The target is the YjcF protein from Jannaschia.

Target sequence: MIARHDELPPEAVAIRRAVFIEEQGIPEPLELDGTDPGFTHWVLHENDHPVATLRSKVTDGEVKIGRVATLARARGRGHAKRLIEAAMEAARRDGATRAYLSAQETVIPWYESLGFTAEGPPYDDAGIPHRDMRKGL

Starting binder sequence: EELSEEEMERLVRELVRLPPEAFRTPEGRRRFARAFLRLGRALFAAYRRKGPPRSAEGRRLLRAFFHFRDINNTIQ

Every structure and binding outcome described here is computed rather than measured.

## Mutant 1

Does the binder gain or lose affinity with Phe65Val?

Prediction: It loses a great deal. In the parent, Phe65 on helix 4 rests against target Ile26. Valine only grazes target Ile128, and the binder adopts a different pose, suggesting that the large ring helps set its orientation. Phe65 stays.

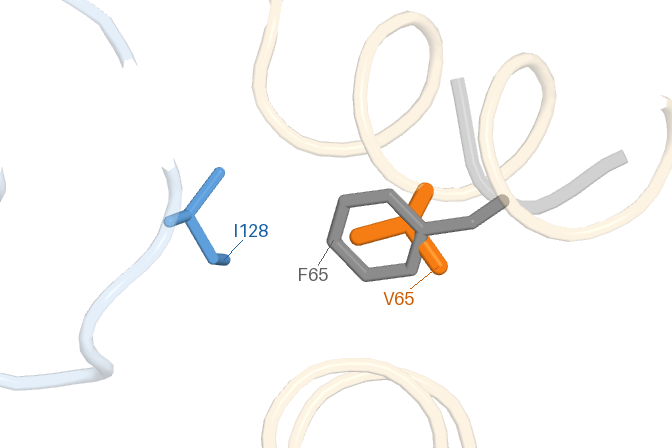
Phe65Val near target Ile128, with the parent laid onto the new pose, the old side chain gray, the new one orange and the target blue. Each close-up shows one of several predicted models, with close polar atoms joined by dashes; the discussion ignores those that don't recur across predictions.

## Mutant 2

Phe23Tyr, Phe44Leu, Ala64Val and Phe66Val together: good idea or bad idea for binding?

Prediction: Bad idea; modelled binding drops sharply. In the parent, Phe23 meets target Val107, Phe44 covers target Gly25 through Pro27, and Phe66 lies against target Ile26 and Leu30, while Ala64 makes little contact. The mutant has no reliable placement and is dropped. Shrinking two aromatic side chains may strip away nonpolar packing, but this mutant cannot separate the four effects.

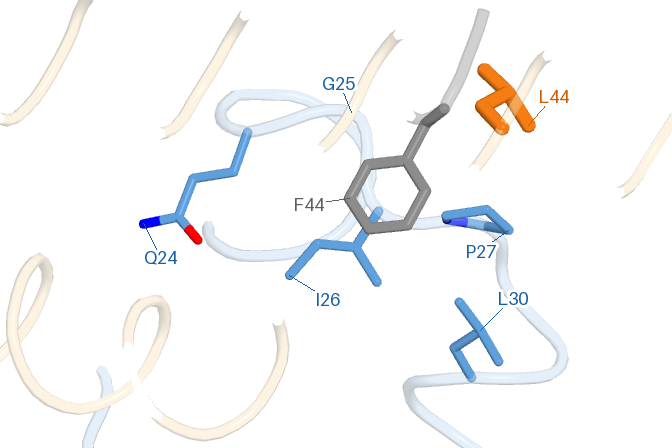
Phe44Leu beside target Gly25, Ile26 and Pro27.

## Mutant 3

Were the binder to carry Ala64Trp, how would it fare?

Prediction: Likely worse than the parent. Ala64, on helix 4, scarcely reaches target Ala126 and Ile128. Tryptophan presses against both and hydrogen-bonds to the Ala126 backbone, while binder Leu37 gains contact with target Glu23. These added contacts do not explain the decline. Alanine stays.

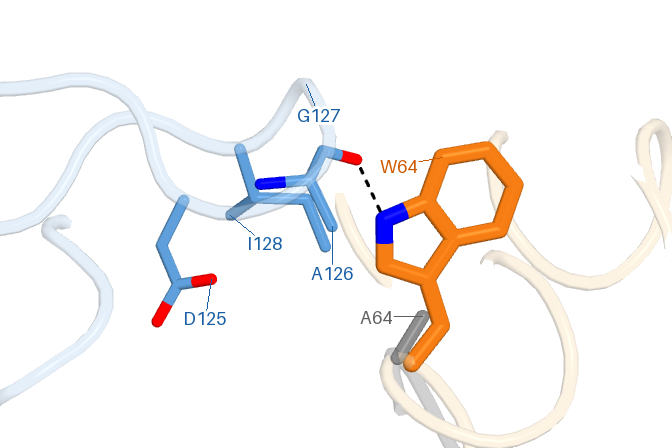
Ala64Trp beside target Asp125 through Ile128.

## Mutant 4

Is Phe44Leu alone likely to hurt the interaction?

Prediction: Yes, severely. Phe44, on helix 3, spreads over target Gly25, Ile26 and Pro27, and with leucine no dependable complex emerges. Leucine is also hydrophobic, so the ring's broad, flat shape probably matters. This mutation could account for the result of mutant 2 by itself. Phe44 is retained.

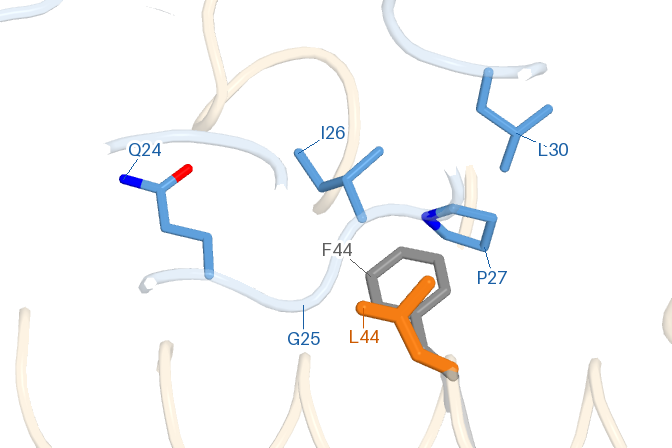
Phe44Leu laid onto the parent's pose, near target Gly25, Ile26 and Pro27.

## Mutant 5

Is Arg48His affinity-enhancing, affinity-reducing or neutral?

Prediction: Neutral. Arg48, on helix 3, hydrogen-bonds to the backbone of target Gly25, whereas histidine leans on target Pro27. Ring packing may compensate for the lost bond. The parent is unchanged.

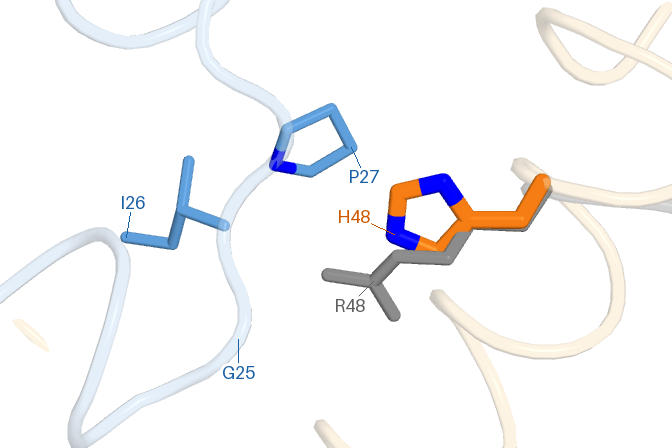
Arg48His beside target Gly25, Ile26 and Pro27.

## Mutant 6

Does Phe23Asn gain or lose affinity compared with the parent?

Prediction: It loses affinity. Phe23, on helix 2, sits against target Val107, but the small, polar asparagine only brushes target Pro29 and Asp33. The pose shifts, and binder Pro20, Asn73 and Ile75 lose their packing against target Pro109, Val68 and Trp110, respectively. A hydrophobic residue here seems to steady the wider interface. The mutation is discarded.

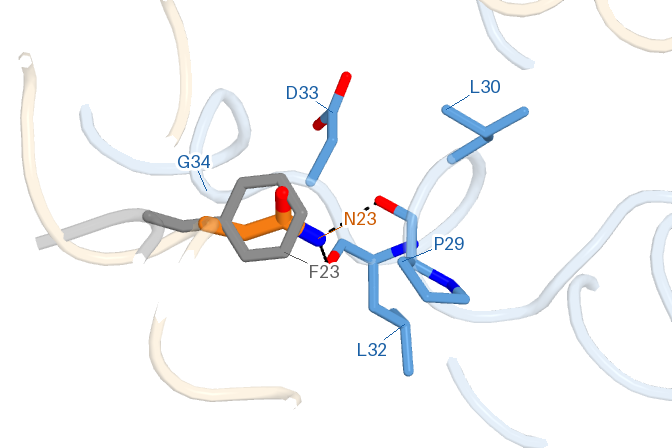
Phe23Asn near target Pro29 and Asp33, with the parent laid onto the new pose.

## Mutant 7

Is combining Val16Tyr, His67Leu, Ile71Ser and Ile75Met a good or bad idea?

Prediction: A bad one; expected affinity falls steeply. In the parent, His67 hydrogen-bonds to target Asp125. Binder Val16 touches target Ile128, Ile71 meets target Gln104 and Val107, and Ile75 meets target Trp110. The mutant finds no convincing bound position and is set aside. Leucine cannot replace histidine's side-chain hydrogen bond and serine offers little nonpolar surface, though no single mutation can be blamed.

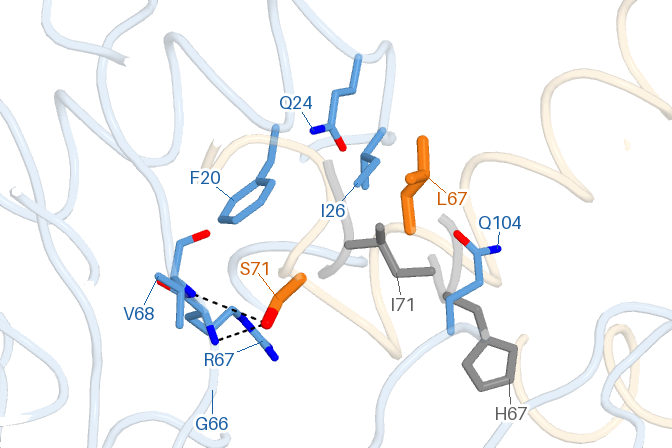
His67Leu and Ile71Ser, with target residues including Phe20, Gln24 and Gln104.

## Mutant 8

How would a binder carrying Ile71Val fare?

Prediction: Likely better than the parent. This helix 4 residue keeps its contacts with target Gln104 and Val107 despite being one carbon smaller. Binder His67 gains packing against target Ile128, while binder Asn73 loses it against target Val68. The smaller side chain may let the helix settle more comfortably. Val71 is carried forward.

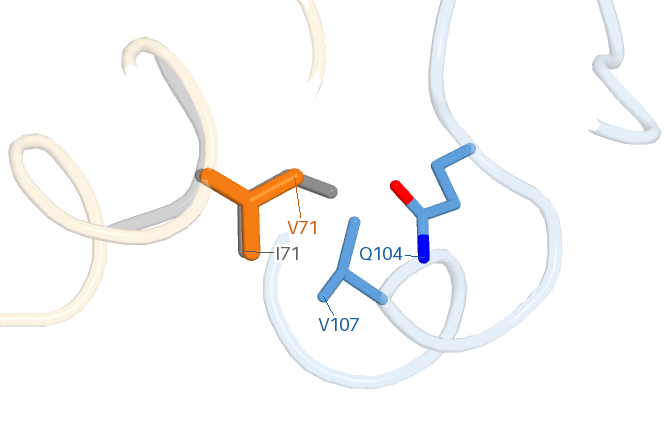
Ile71Val beside target Gln104 and Val107.

## Mutant 9

Are Ala64Leu, Asn72Gln, Ile75Val and Gln76Leu together likely to hurt binding?

Prediction: Yes, they likely do. The terminal Gln76 lies against target Arg75 and shares a backbone hydrogen bond with target Gly76; leucine holds neither. Binder His67 also loses target Ile128. These losses may outweigh Leu64's firmer contact with target Ala126 and Ile128 and Val75's added contact with target Val107. Position 72 still only skims target Gln24. The individual effects are unresolved, and none of the four is kept.

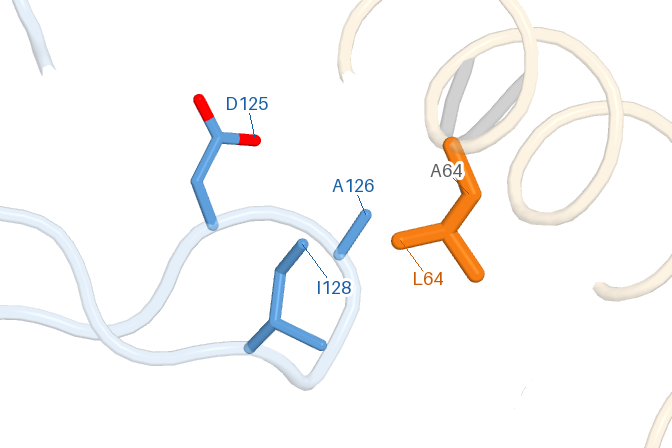
Ala64Leu beside target Asp125, Ala126 and Ile128.

## Mutant 10

Does Val16Thr count as affinity-enhancing, affinity-reducing or neutral?

Prediction: Affinity-enhancing. On helix 1, threonine preserves valine's branched shape and its contact with target Ile128 while adding a hydroxyl. Binder Leu15 gains a backbone hydrogen bond to target Gln104, and binder Phe23 reaches target Thr106, so the benefit may be indirect. Thr16 joins the parent.

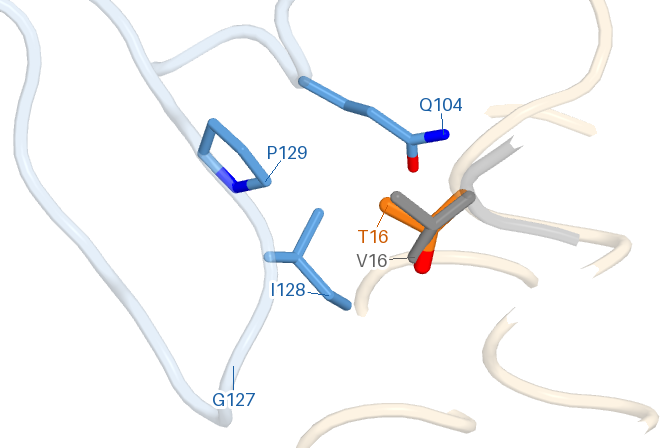
Val16Thr near target Gln104 and Ile128.

## Mutant 11

Is affinity gained or lost with Phe23Leu, Arg69Ser, Asn72Tyr and Thr74Leu?

Prediction: It is gained. On helix 4, Arg69 touches target Phe20 and forms a salt bridge with target Glu31, but also lies near the positive target Arg67. Serine gives up those contacts, removes the possible repulsion and hydrogen-bonds to target Gln24. Tyr72 reaches farther than asparagine, hydrogen-bonding to target Glu23 and Arg75. Leu23 keeps target Thr106 but loses Val107, and Leu74 still meets target Trp110 and Tyr111.

Elsewhere, binder His67 gains a backbone hydrogen bond to target Gln104, which loses its contacts with binder Leu15 and Phe68. Binder Asn73 regains target Val68, and binder Thr16 loosens from target Ile128. The new polar bonds plausibly help, but the credit belongs to the group, and all four are carried forward.

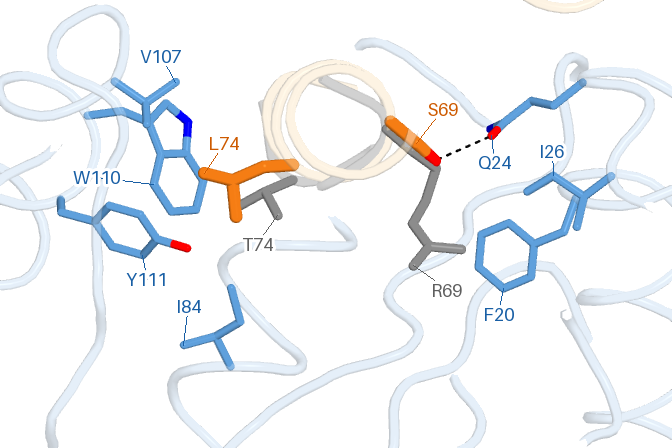
Thr74Leu and Arg69Ser, with target Phe20, Gln24, Trp110 and Tyr111.

## Mutant 12

Thr16Asn, Glu57Arg, His67Gln and Leu74Ile: good idea or bad?

Prediction: Neither, really; computed binding holds steady. Gln67 keeps histidine's hydrogen bonds and adds others to target Gln104 and His130. Asn16 bonds to the backbone of target Gly127, and Ile74 extends its packing to target Val68 and Val107. Position 57 makes no lasting contact either way. New hydrogen bonds may merely repay the cost of shedding water. The parent stands.

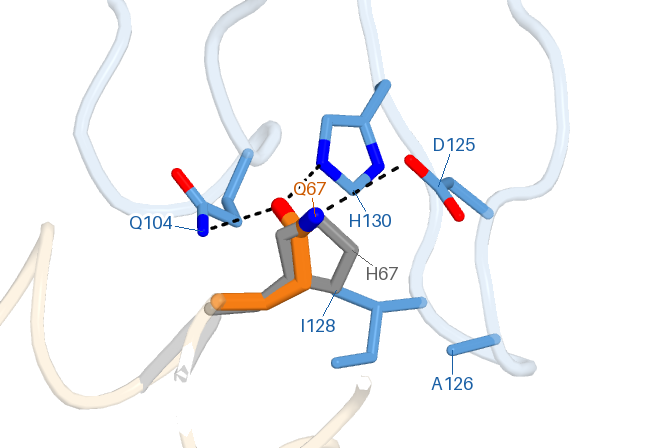
His67Gln among target Gln104, Asp125, Ile128 and His130.

## Mutant 13

Were the binder to carry Leu37Lys, how would it compare?

Prediction: Likely on par with the parent. Leu37, on helix 3, lies against target Glu23 and Gln24. Lysine forms a salt bridge with Glu23 but leaves Gln24, apparently an even trade. Leucine stays.

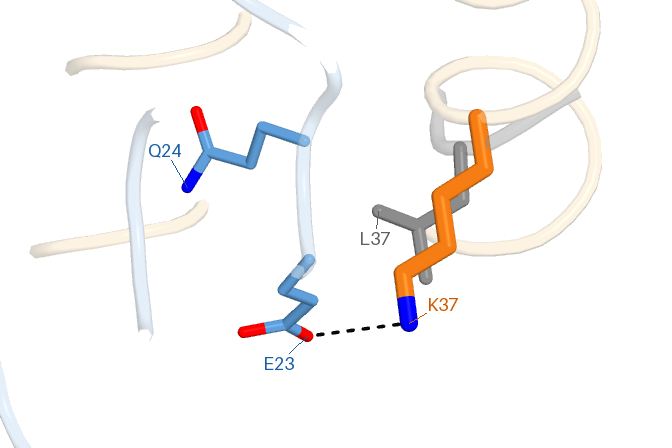
Leu37Lys beside target Glu23 and Gln24.

## Mutant 14

Is Phe66Met likely to hurt the interaction?

Prediction: No, it probably stays the same. Phe66, on helix 4, touches target Ile26 and Leu30. Methionine keeps only Ile26, but binder Leu62 now meets target Leu30, which may keep this nonpolar patch covered. The parent keeps Phe66.

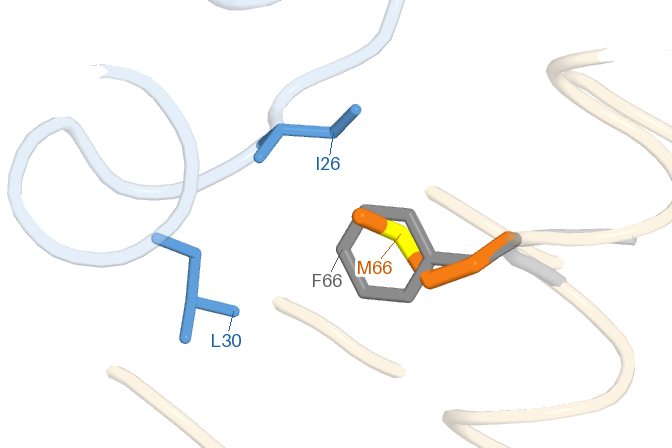
Phe66Met beside target Ile26 and Leu30.

## Mutant 15

Is Thr16Glu affinity-enhancing, affinity-reducing or neutral?

Prediction: Neutral. In the current parent, Thr16 only grazes the target. Glutamate rests against target Pro129 without forming a salt bridge, and binder Asn73 loses contact with target Val68. Position 16 now appears peripheral enough to tolerate a charge. Threonine stays.

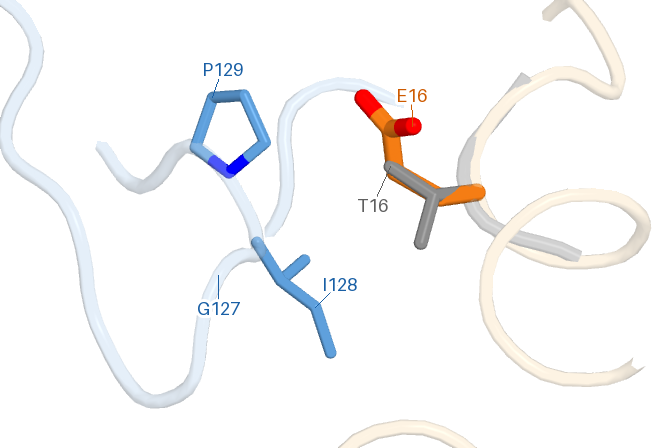
Thr16Glu beside target Gly127, Ile128 and Pro129.

## Mutant 16

Does the reversion Leu74Thr gain or lose affinity?

Prediction: Neither; affinity is conserved. Both side chains nestle against target Trp110 and Tyr111, and threonine adds a hydrogen bond to Tyr111. This suggests that the gain in mutant 11 comes mainly from among its other three mutations. Leu74 remains.

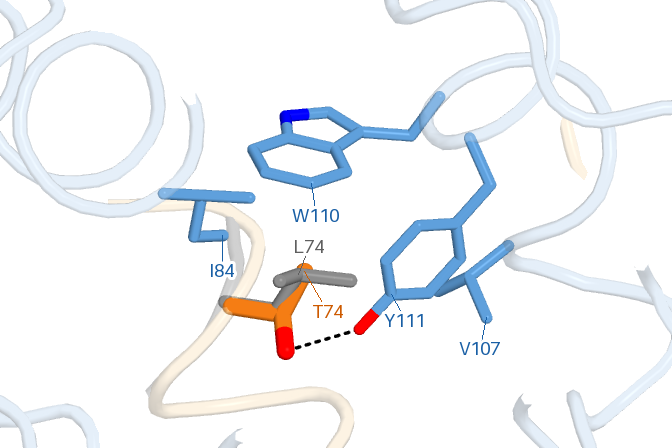
Leu74Thr beside target Trp110 and Tyr111.

## Which design comes out best?

The best design is mutant 11, carrying Val16Thr, Phe23Leu, Arg69Ser, Ile71Val, Asn72Tyr and Thr74Leu. It is predicted to bind far better than the start, with a confidently modelled interface.

Final sequence: EELSEEEMERLVRELTRLPPEALRTPEGRRRFARAFLRLGRALFAAYRRKGPPRSAEGRRLLRAFFHFSDVYNLIQ

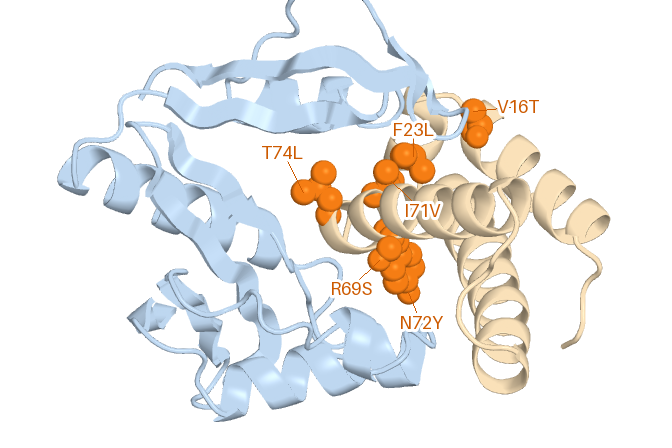
The final complex, with the target pale blue, the binder pale orange and side chains that differ from the start as orange spheres.

## What does this target want from a binder?

The predictions favor aromatic rings at binder positions 44 and 65, covering the target surface around Ile26. Nearby, binder position 66 accepts phenylalanine or methionine. Against the target stretch from Gln104 to Tyr111, they favor a hydrophobic binder residue at 23 and a compact valine at 71, with either leucine or threonine at 74.

The target's polar groups appear best served by neutral hydrogen-bonding partners: histidine, or possibly glutamine, at binder position 67 for target Asp125, and binder Ser69 and Tyr72, tested only together, for target Gln24, Glu23 and Arg75. Binder positions 16, 37 and 48 allow some variation.

The predictions disfavor trading binder Phe44 or Phe65 for smaller aliphatic residues, or placing asparagine at 23 or tryptophan at 64. Less certainly, they argue against replacing the terminal Gln76.